# Interface mutations in a minibinder against a DUF72 domain-containing protein

The target is a bacterial DUF72 domain-containing protein.

Target sequence: MASPKPVESHIGCSGWYYWHWKKTFYPEELPTHRWFKHYTGVFKTVELNAPFYRWPKPATVKNWRRNASPDFRYAIKVNQTITHEKRMIGTKKLVREFYTIAETLGKKMGCFLFQFPPSYRYTPSRLKTLVTQLDSAFRNAIEFRHKSWWRKSVYRAFEKAGLIFCSVSGPRLPEELVKTSDILYIRFHGRPKWYRHDYSDAELSKWADKIRGSGAREVWIFFNNDRDGYAIKNALRMEKLLLRKRGRV

Starting binder sequence: MSEELKIRIEEMYYSLQDEAVMYGDKPGPVEEAKKIGRRAFPHLSPSEIEEMEKFLEKLTKEFLG

Folding the sequences together gives this model.
């Protein structure tokens, strides 16, 4: 009986700098300027949220490249001007400018995350805008916060365009793995409460089974349930679950 | 303000400090964080905006030590 191939997994947290991780993840005596190096010793990816709030300067991006180990890869949350303020209307030039982050990061570039507000409901026009502005040369993960986007016509369009539908575990959204690419992107926000949910082994195992059974080549997973160290605990557990082959030993 | 909103504001603040923390630099001006917060949370009531801005001042003070 053939064993399934391991999925190439990139597992980490949404953000790395949290004061409430002191003593639990970062040793009490470790100065904060050494926290990122500590993080990269444990995880080989992170979802950076700073770019969402503040468009990074080129020097900032060069420092991200410098401070990461050779095998470390970044997921970059796209700036709120593009996704929240302009909502992809007239943003082709801005998106192209934001993509220059990938040129600077080089091999350390992983995925771009375009996350939209709950008020961004599905329309055919919005779907067209997304597929025409995003360059398939990059790994574009798109996260919706309105249930109207979970529909087969969207999945088909994403598949044809090479876009990654971001699967979510979080309140008021469908709890399902959506595959539109050989690459999966999954965010764990906590449910029923954002940020404070400690995912059980059964919950994580269920997701790991879906990932392995999906036929995807690669998965990017970010835990955003940062309170009480749950994101770190859950990320480490998911890493072990995805390295397991058949439940032996 | 709600627990969830407070956590989101904290996440925003900590995210804005990523670069400074890597280099041991001081945080950016708290007024920048307030401006970014008003953009990031555009539906807050006037009282919630006041609460957020006070919270950002507290966080900046704690970051400075």
């Amino acid at each position: 009986m053939a064993s399934p191939k391991p999925v190439e997994s990139h597992i980490g947290c949404s953000g790395w700098y949290y004061w409430h991780w002191k003593k639990t993840f970062y040793p009490e005596e470790l100065p904060t300027h050494r926290w990122f190096k500590h993080y990269t010793g444990v995880f080989k990816t992170v979802e950076l949220n700073a770019p969402f709030y503040r468009w990074p300067k080129p020097a900032t991006v060069k420092n991200w490249r410098r401070n990461a180990s050779p095998d470390f890869r970044y997921a970059i949350k796209v700036n709120q001007t593009i996704t929240h303020e302009k909502r992809m209307i007239g943003t082709k030039k801005l998106v192209r400018e934001f993509y220059t982050i990938a040129e600077t990061l080089g091999k350390k570039m992983g995925c771009f995350l375009f996350q939209f507000p709950p008020s961004y409901r599905y329309t055919p026009s919005r779907l067209k805008t997304l597929v025409t502005q995003l360059d398939s040369a990059f790994r574009n993960a798109i996260e919706f916060r309105h249930k109207s986007w979970w529909r087969k016509s969207v999945y088909r369009a994403f598949e044809k365009a090479g876009l990654i539908f971001c699967s979510v575990s979080g309140p008021r959204l469908p709890e399902e793995l959506v595959k539109t690419s050989d690459i999966l992107y999954i965010r764990f926000h906590g449910r029923p409460k954002w940020y404070r949910h400690d995912y059980s082994d059964a919950e994580l195992s269920k997701w790991a089974d879906k990932i392995r059974g999906s036929g995807a080549r690669e998965v990017w997973i970010f835990f955003n349930n940062d309170r009480d160290g749950y994101a770190i605990k859950n990320a480490l557990r998911m890493e072990k679950l995805l390295l397991r082959k058949r439940g032996r030993v | 303000m709600s627990e969830e909103l407070k956590i989101r504001i904290e996440e925003m603040y900590y995210s804005l400090q990523d670069e400074a923390v890597m280099y041991g630099d001081k945080p950016g001006p708290v007024e920048e964080a307030k401006k970014i917060g008003r953009r990031a949370f555009p539906h807050l009531s006037p009282s919630e905006i006041e609460e957020m801005e006070k919270f950002l001042e507290k966080l900046t003070k704690e970051f400075l030590g």

All structures and outcomes are computed rather than measured, with each ranking reflecting how a structure prediction model rates that variant's interface.

## E4I+M12T

E4I+M12T ranks far lower than the starting design, which remains the running best. Before the mutations, binder Glu4 hydrogen-bonds to target Trp194 and binder Met12 rests against target Tyr53, both from the first helix. The mutant cannot be placed reliably on the target, so there are no new contacts to interpret, and neither mutation can be blamed alone.

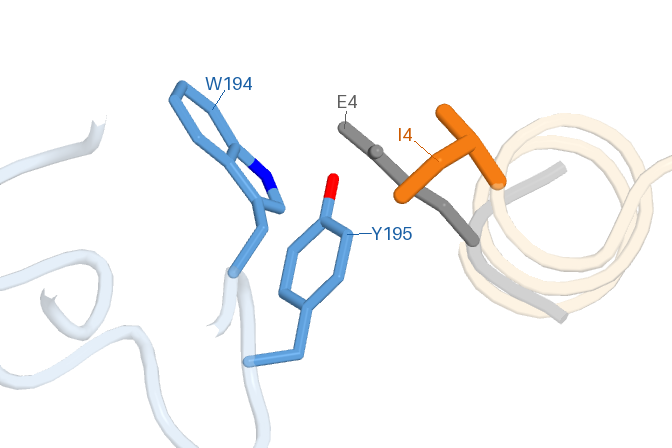
E4I is shown near target Trp194 and Tyr195, with the old side chain gray, the new one orange and target residues blue. Dashes in these pictures mark polar contacts in a single prediction; only those that persist from model to model count as bonds in the text.

## L16V+M22S

L16V+M22S ranks lower than the starting design and is dropped. Binder Met22 lies among target Trp16, Phe36, Trp64 and Asn67, whereas the short, polar serine holds no lasting contact. Binder Val16 keeps leucine's backbone hydrogen bond to target Arg54 but leans on Tyr53 instead. Vacating the largely aromatic patch is a plausible cost, though valine may contribute.

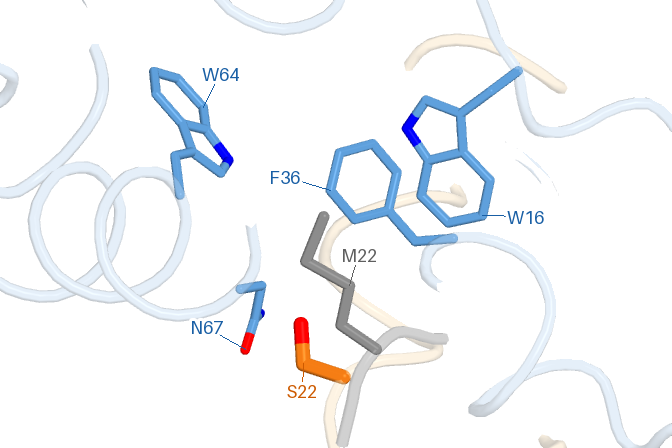
M22S is shown with target Trp16, Phe36, Trp64 and Asn67.

## E11K+F63Y

E11K+F63Y ranks higher and becomes the running best. Binder Glu11 hydrogen-bonds to target Asn49 and Tyr53; lysine instead bonds to Tyr18 and Asn224, lies along Tyr195 and forms a salt bridge with Asp226. In the third helix, binder Tyr63 keeps phenylalanine's contact with target Tyr17 and adds Trp19. Pairing a positive side chain with the target's aspartate seems the likelier source of the gain, but the mutations are not tested separately.

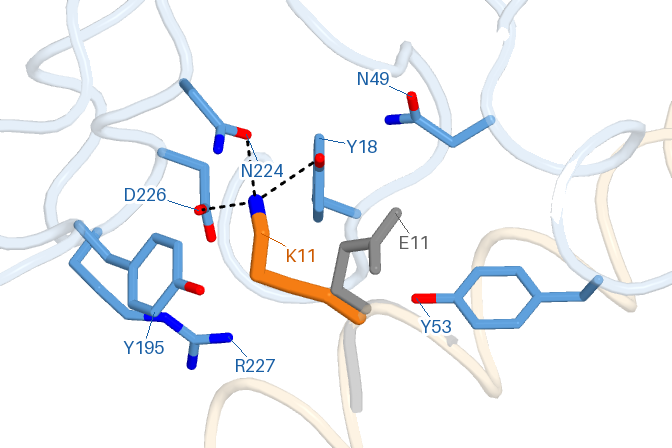
E11K is shown among target Tyr18, Asn49, Tyr53, Tyr195, Asn224 and Asp226.

## Q17M+Y63H

With Q17M+Y63H the ranking is about the same, and the running best stands. Binder Met17 meets target Tyr17 as glutamine does. Binder His63 stays against target Tyr17 and Trp19 and adds a hydrogen bond to Tyr17, with no evident benefit.

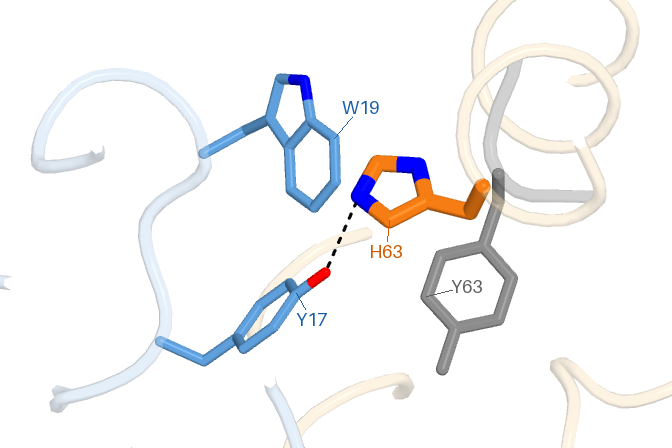
Y63H is shown beside target Tyr17 and Trp19.

## L16I+A40Y

The L16I+A40Y mutant ranks lower and is not kept. Binder Ile16, like valine before it, shifts its packing from target Arg54 to Tyr53. In the second helix, binder Tyr40 retains alanine's contact with target Tyr53 and also reaches Phe52. The contacts alone do not explain the drop; crowding around Tyr53, or the poorer fit of a β-branched residue in a helix, may be responsible.

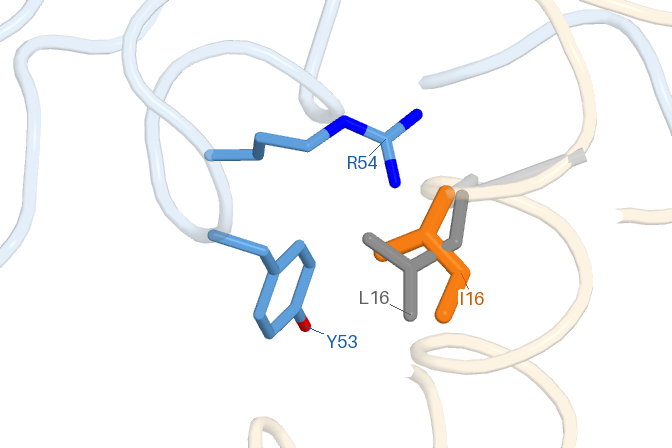
L16I is shown with target Tyr53 and Arg54.

## D18G+Y23N

D18G+Y23N ranks higher, and both mutations join E11K+F63Y in the running best. Binder Asp18 sits against target Trp16, while glycine only grazes Trp16 and Tyr17. Binder Asn23 preserves tyrosine's hydrogen bond to target Asn63 and adds one to Thr60. Neighboring contacts shift too: binder Ser15 and Glu19 meet target Ala50, and binder Val21 leaves target Trp16 and Thr32 for His33. Removing a charge from an aromatic surface may help, as may the compact amide at position 23, but their shares are unresolved.

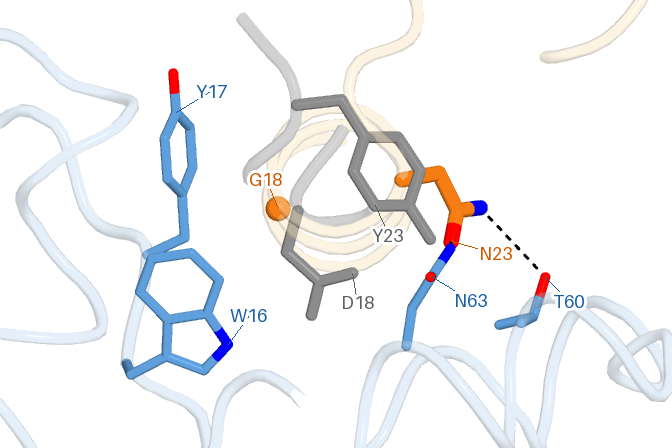
D18G+Y23N is shown with target Trp16, Tyr17, Thr60 and Asn63, the old binder overlaid on the new pose.

## G18K+N23S

G18K+N23S ranks far lower, so the running best keeps Gly18 and Asn23. Binder Lys18 presses against target Trp16, Tyr17, Leu48 and Ala50, putting a long, charged side chain in mostly nonpolar surroundings without a salt bridge. Binder Ser23 loses the hydrogen bonds to target Thr60 and Asn63. Either change could account for the fall, which shows that added contact need not improve a design.

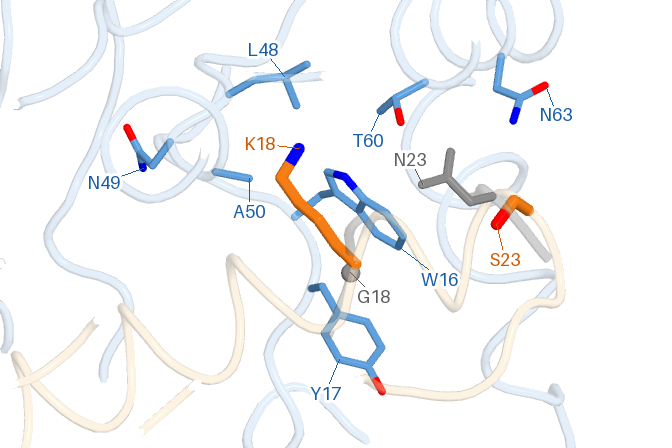
G18K+N23S is shown with target Trp16, Tyr17, Leu48, Ala50, Thr60 and Asn63.

## E32A+I36R

E32A+I36R ranks about level with the running best and is set aside. Alanine removes the salt bridge between binder Glu32 and target Arg54. Binder Arg36 trades isoleucine's packing against target Tyr53 for a hydrogen bond to its backbone, while bringing a like charge near Arg54. Either the effects offset each other or these second-helix contacts matter little.

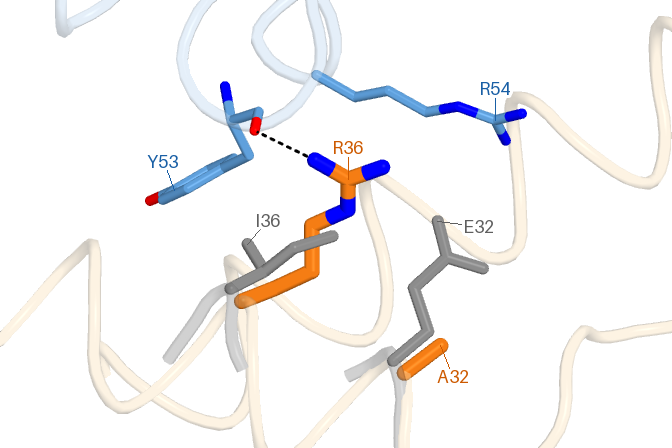
E32A+I36R is shown beside target Tyr53 and Arg54.

## E3D+K11R

E3D+K11R leaves the ranking essentially unchanged and is not adopted. Binder Asp3 maintains the salt bridge to target Arg196. Binder Arg11 reproduces lysine's hydrogen bonds to target Tyr18 and Asn224 and its salt bridge with Asp226, suggesting that either long, positive side chain suits this site.

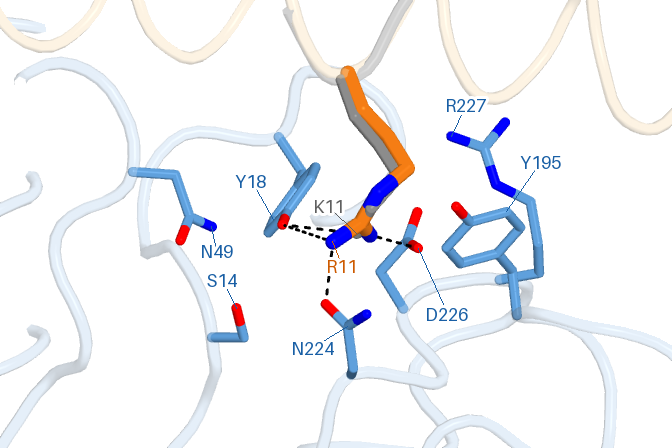
K11R is shown among target Tyr18, Tyr195, Asn224 and Asp226.

## E10Y+Q17F

For E10Y+Q17F the ranking holds steady, as does the running best. Binder Tyr10 gives up glutamate's salt bridge with target Arg227 for contact with Tyr18 and His20 and a hydrogen bond to Asp226. Binder Glu3 switches from target Arg196 to Arg227, which may compensate. Binder Phe17 keeps the existing contact with target Tyr17.

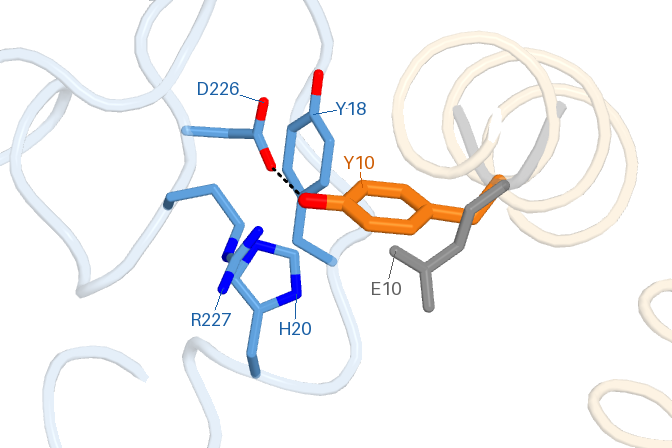
E10Y is shown with target Tyr18, His20, Asp226 and Arg227.

## E3Q+M22E

E3Q+M22E ranks on a par with the running best and is not carried forward. Binder Gln3 replaces the salt bridge to target Arg196 with a hydrogen bond. Binder Glu22 still reaches target Trp16 and Phe36, and it hydrogen-bonds to Asn67. Set against the earlier serine mutant, this hints that reach matters more than hydrophobicity at position 22, although the backgrounds differ.

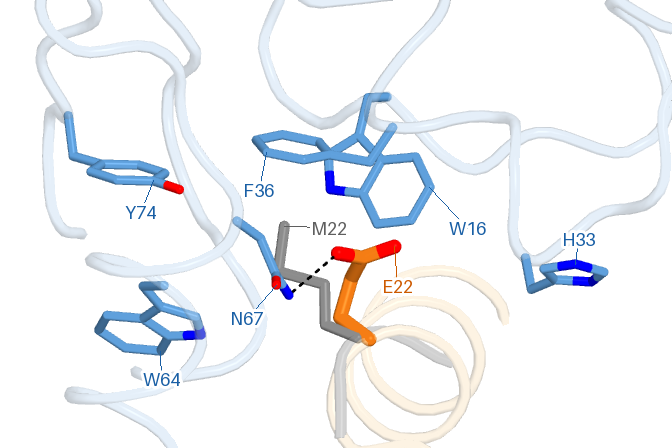
M22E is shown among target Trp16, Phe36, Trp64 and Asn67.

## I7G+Q17M

I7G+Q17M makes no clear difference to the ranking, and the running best stays. Binder Ile7 lies against target Tyr195 and Arg227, whereas glycine only brushes Tyr195. Binder Met17 again meets target Tyr17. Isoleucine's packing appears dispensable, perhaps because binder Glu4 regains its hydrogen bond to target Trp194.

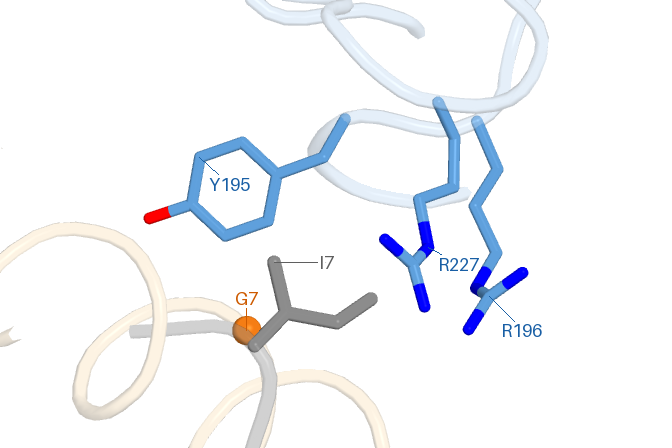
I7G is shown near target Tyr195, Arg196 and Arg227.

## Y14W+V21G

The Y14W+V21G mutant ranks about the same and is not retained. Binder Trp14 covers target Tyr17, Tyr18 and Trp19 as tyrosine does, but misses His20. Binder Gly21 gives up most of valine's contact with target Tyr17 and His33, and binder Asn23 loses its hydrogen bond to target Thr60. That bond therefore seems unnecessary here.

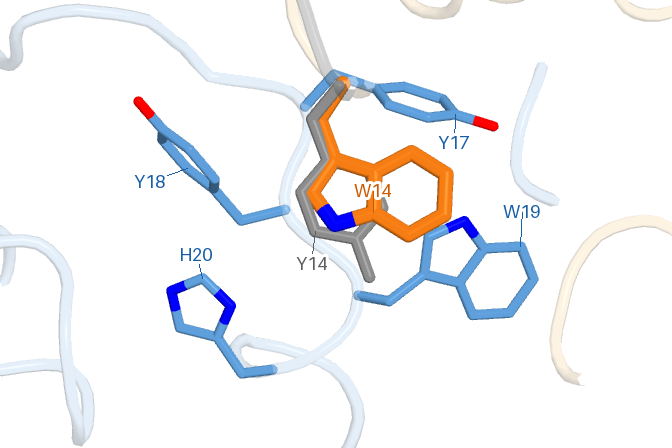
Y14W is shown against target Tyr17, Tyr18, Trp19 and His20.

## E3Q+E4L

E3Q+E4L ranks alongside the running best without displacing it. This time binder Gln3 loses the salt bridge to target Arg196 and finds no stable partner. Binder Leu4 keeps glutamate's contact with target Trp194 and extends to Tyr195. The start of the first helix appears to tolerate losing these negative charges.

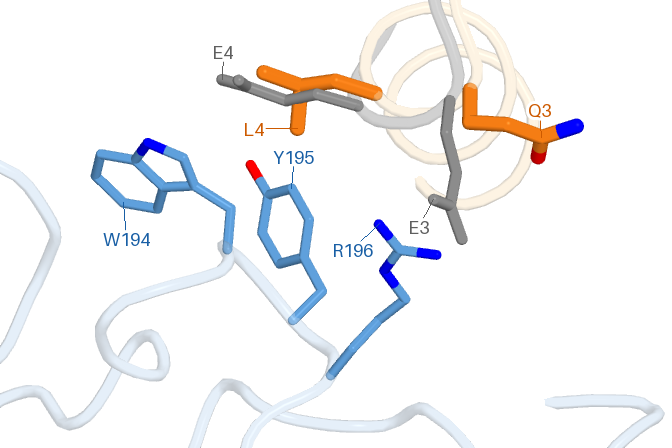
E3Q+E4L is shown with target Trp194, Tyr195 and Arg196.

## L16Y+E19V

L16Y+E19V ranks about level, leaving the running best in place. Binder Tyr16 makes only glancing contact with target Arg54, which leucine rests against. Binder Val19 loses glutamate's salt bridge to target Arg54 and most of its contact with Ala50 and Thr60. New contacts elsewhere, including binder Met22 with target Asn67, may offset these losses.

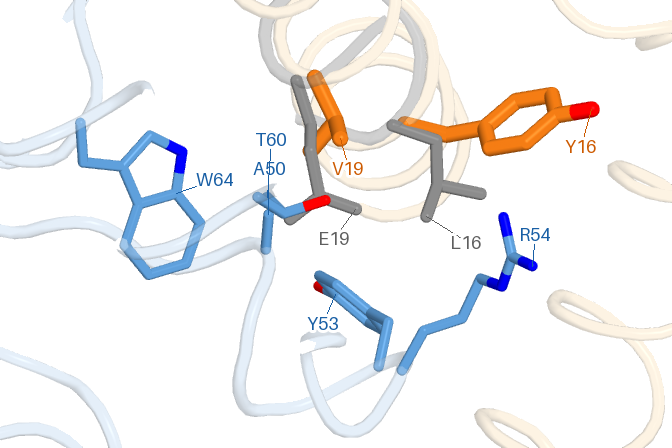
L16Y+E19V is shown with target Ala50, Tyr53, Arg54 and Thr60.

## E11K+D18G+Y23N+F63Y

The best design overall carries E11K+D18G+Y23N+F63Y. It ranks far higher than the starting design, and its interface is predicted with confidence.

Final binder sequence: MSEELKIRIEKMYYSLQGEAVMNGDKPGPVEEAKKIGRRAFPHLSPSEIEEMEKFLEKLTKEYLG

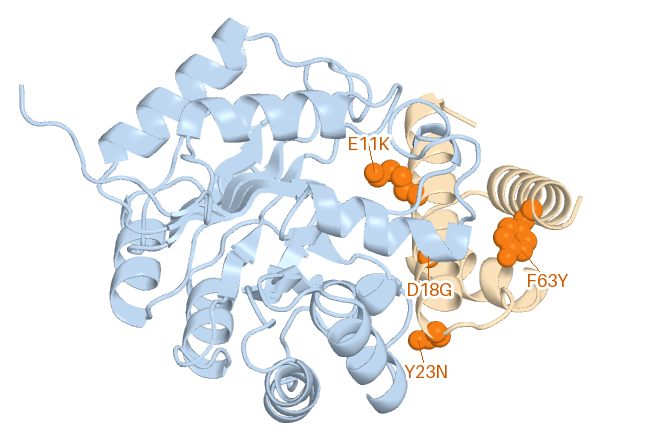
The whole final complex is shown with the target pale blue, the binder pale orange and the side chains that differ from the start as orange spheres.

## What the predictions favor against this target

The binder's first helix carries most of the modelled interface. The predictions favor lysine or arginine at binder position 11, facing target Asp226, Tyr18 and Asn224. They also favor glycine at position 18, beside target Trp16, together with asparagine at 23, near target Thr60 and Asn63. Because the mutations come in pairs, these single-position preferences are inferences.

The target's aromatic surfaces accept some variety. Tyrosine or tryptophan serves at binder position 14, and tyrosine or histidine at 63, both near target Trp19. Position 22 appears to need enough length to reach target Trp16 and Phe36, which methionine and glutamate provide. Binder positions 3, 7, 10, 17, 19, 21, 32 and 36 tolerate the substitutions tried, even where a salt bridge to a target arginine is lost.

The predictions most strongly disfavor lysine at binder position 18 with serine at 23, and isoleucine at 4 with threonine at 12. Since position 4 accepts leucine in a later background, keeping binder Met12 against target Tyr53 is the cautious choice. A β-branched residue at binder position 16 is also disfavored when paired with serine at 22 or with a bulky tyrosine in place of Ala40.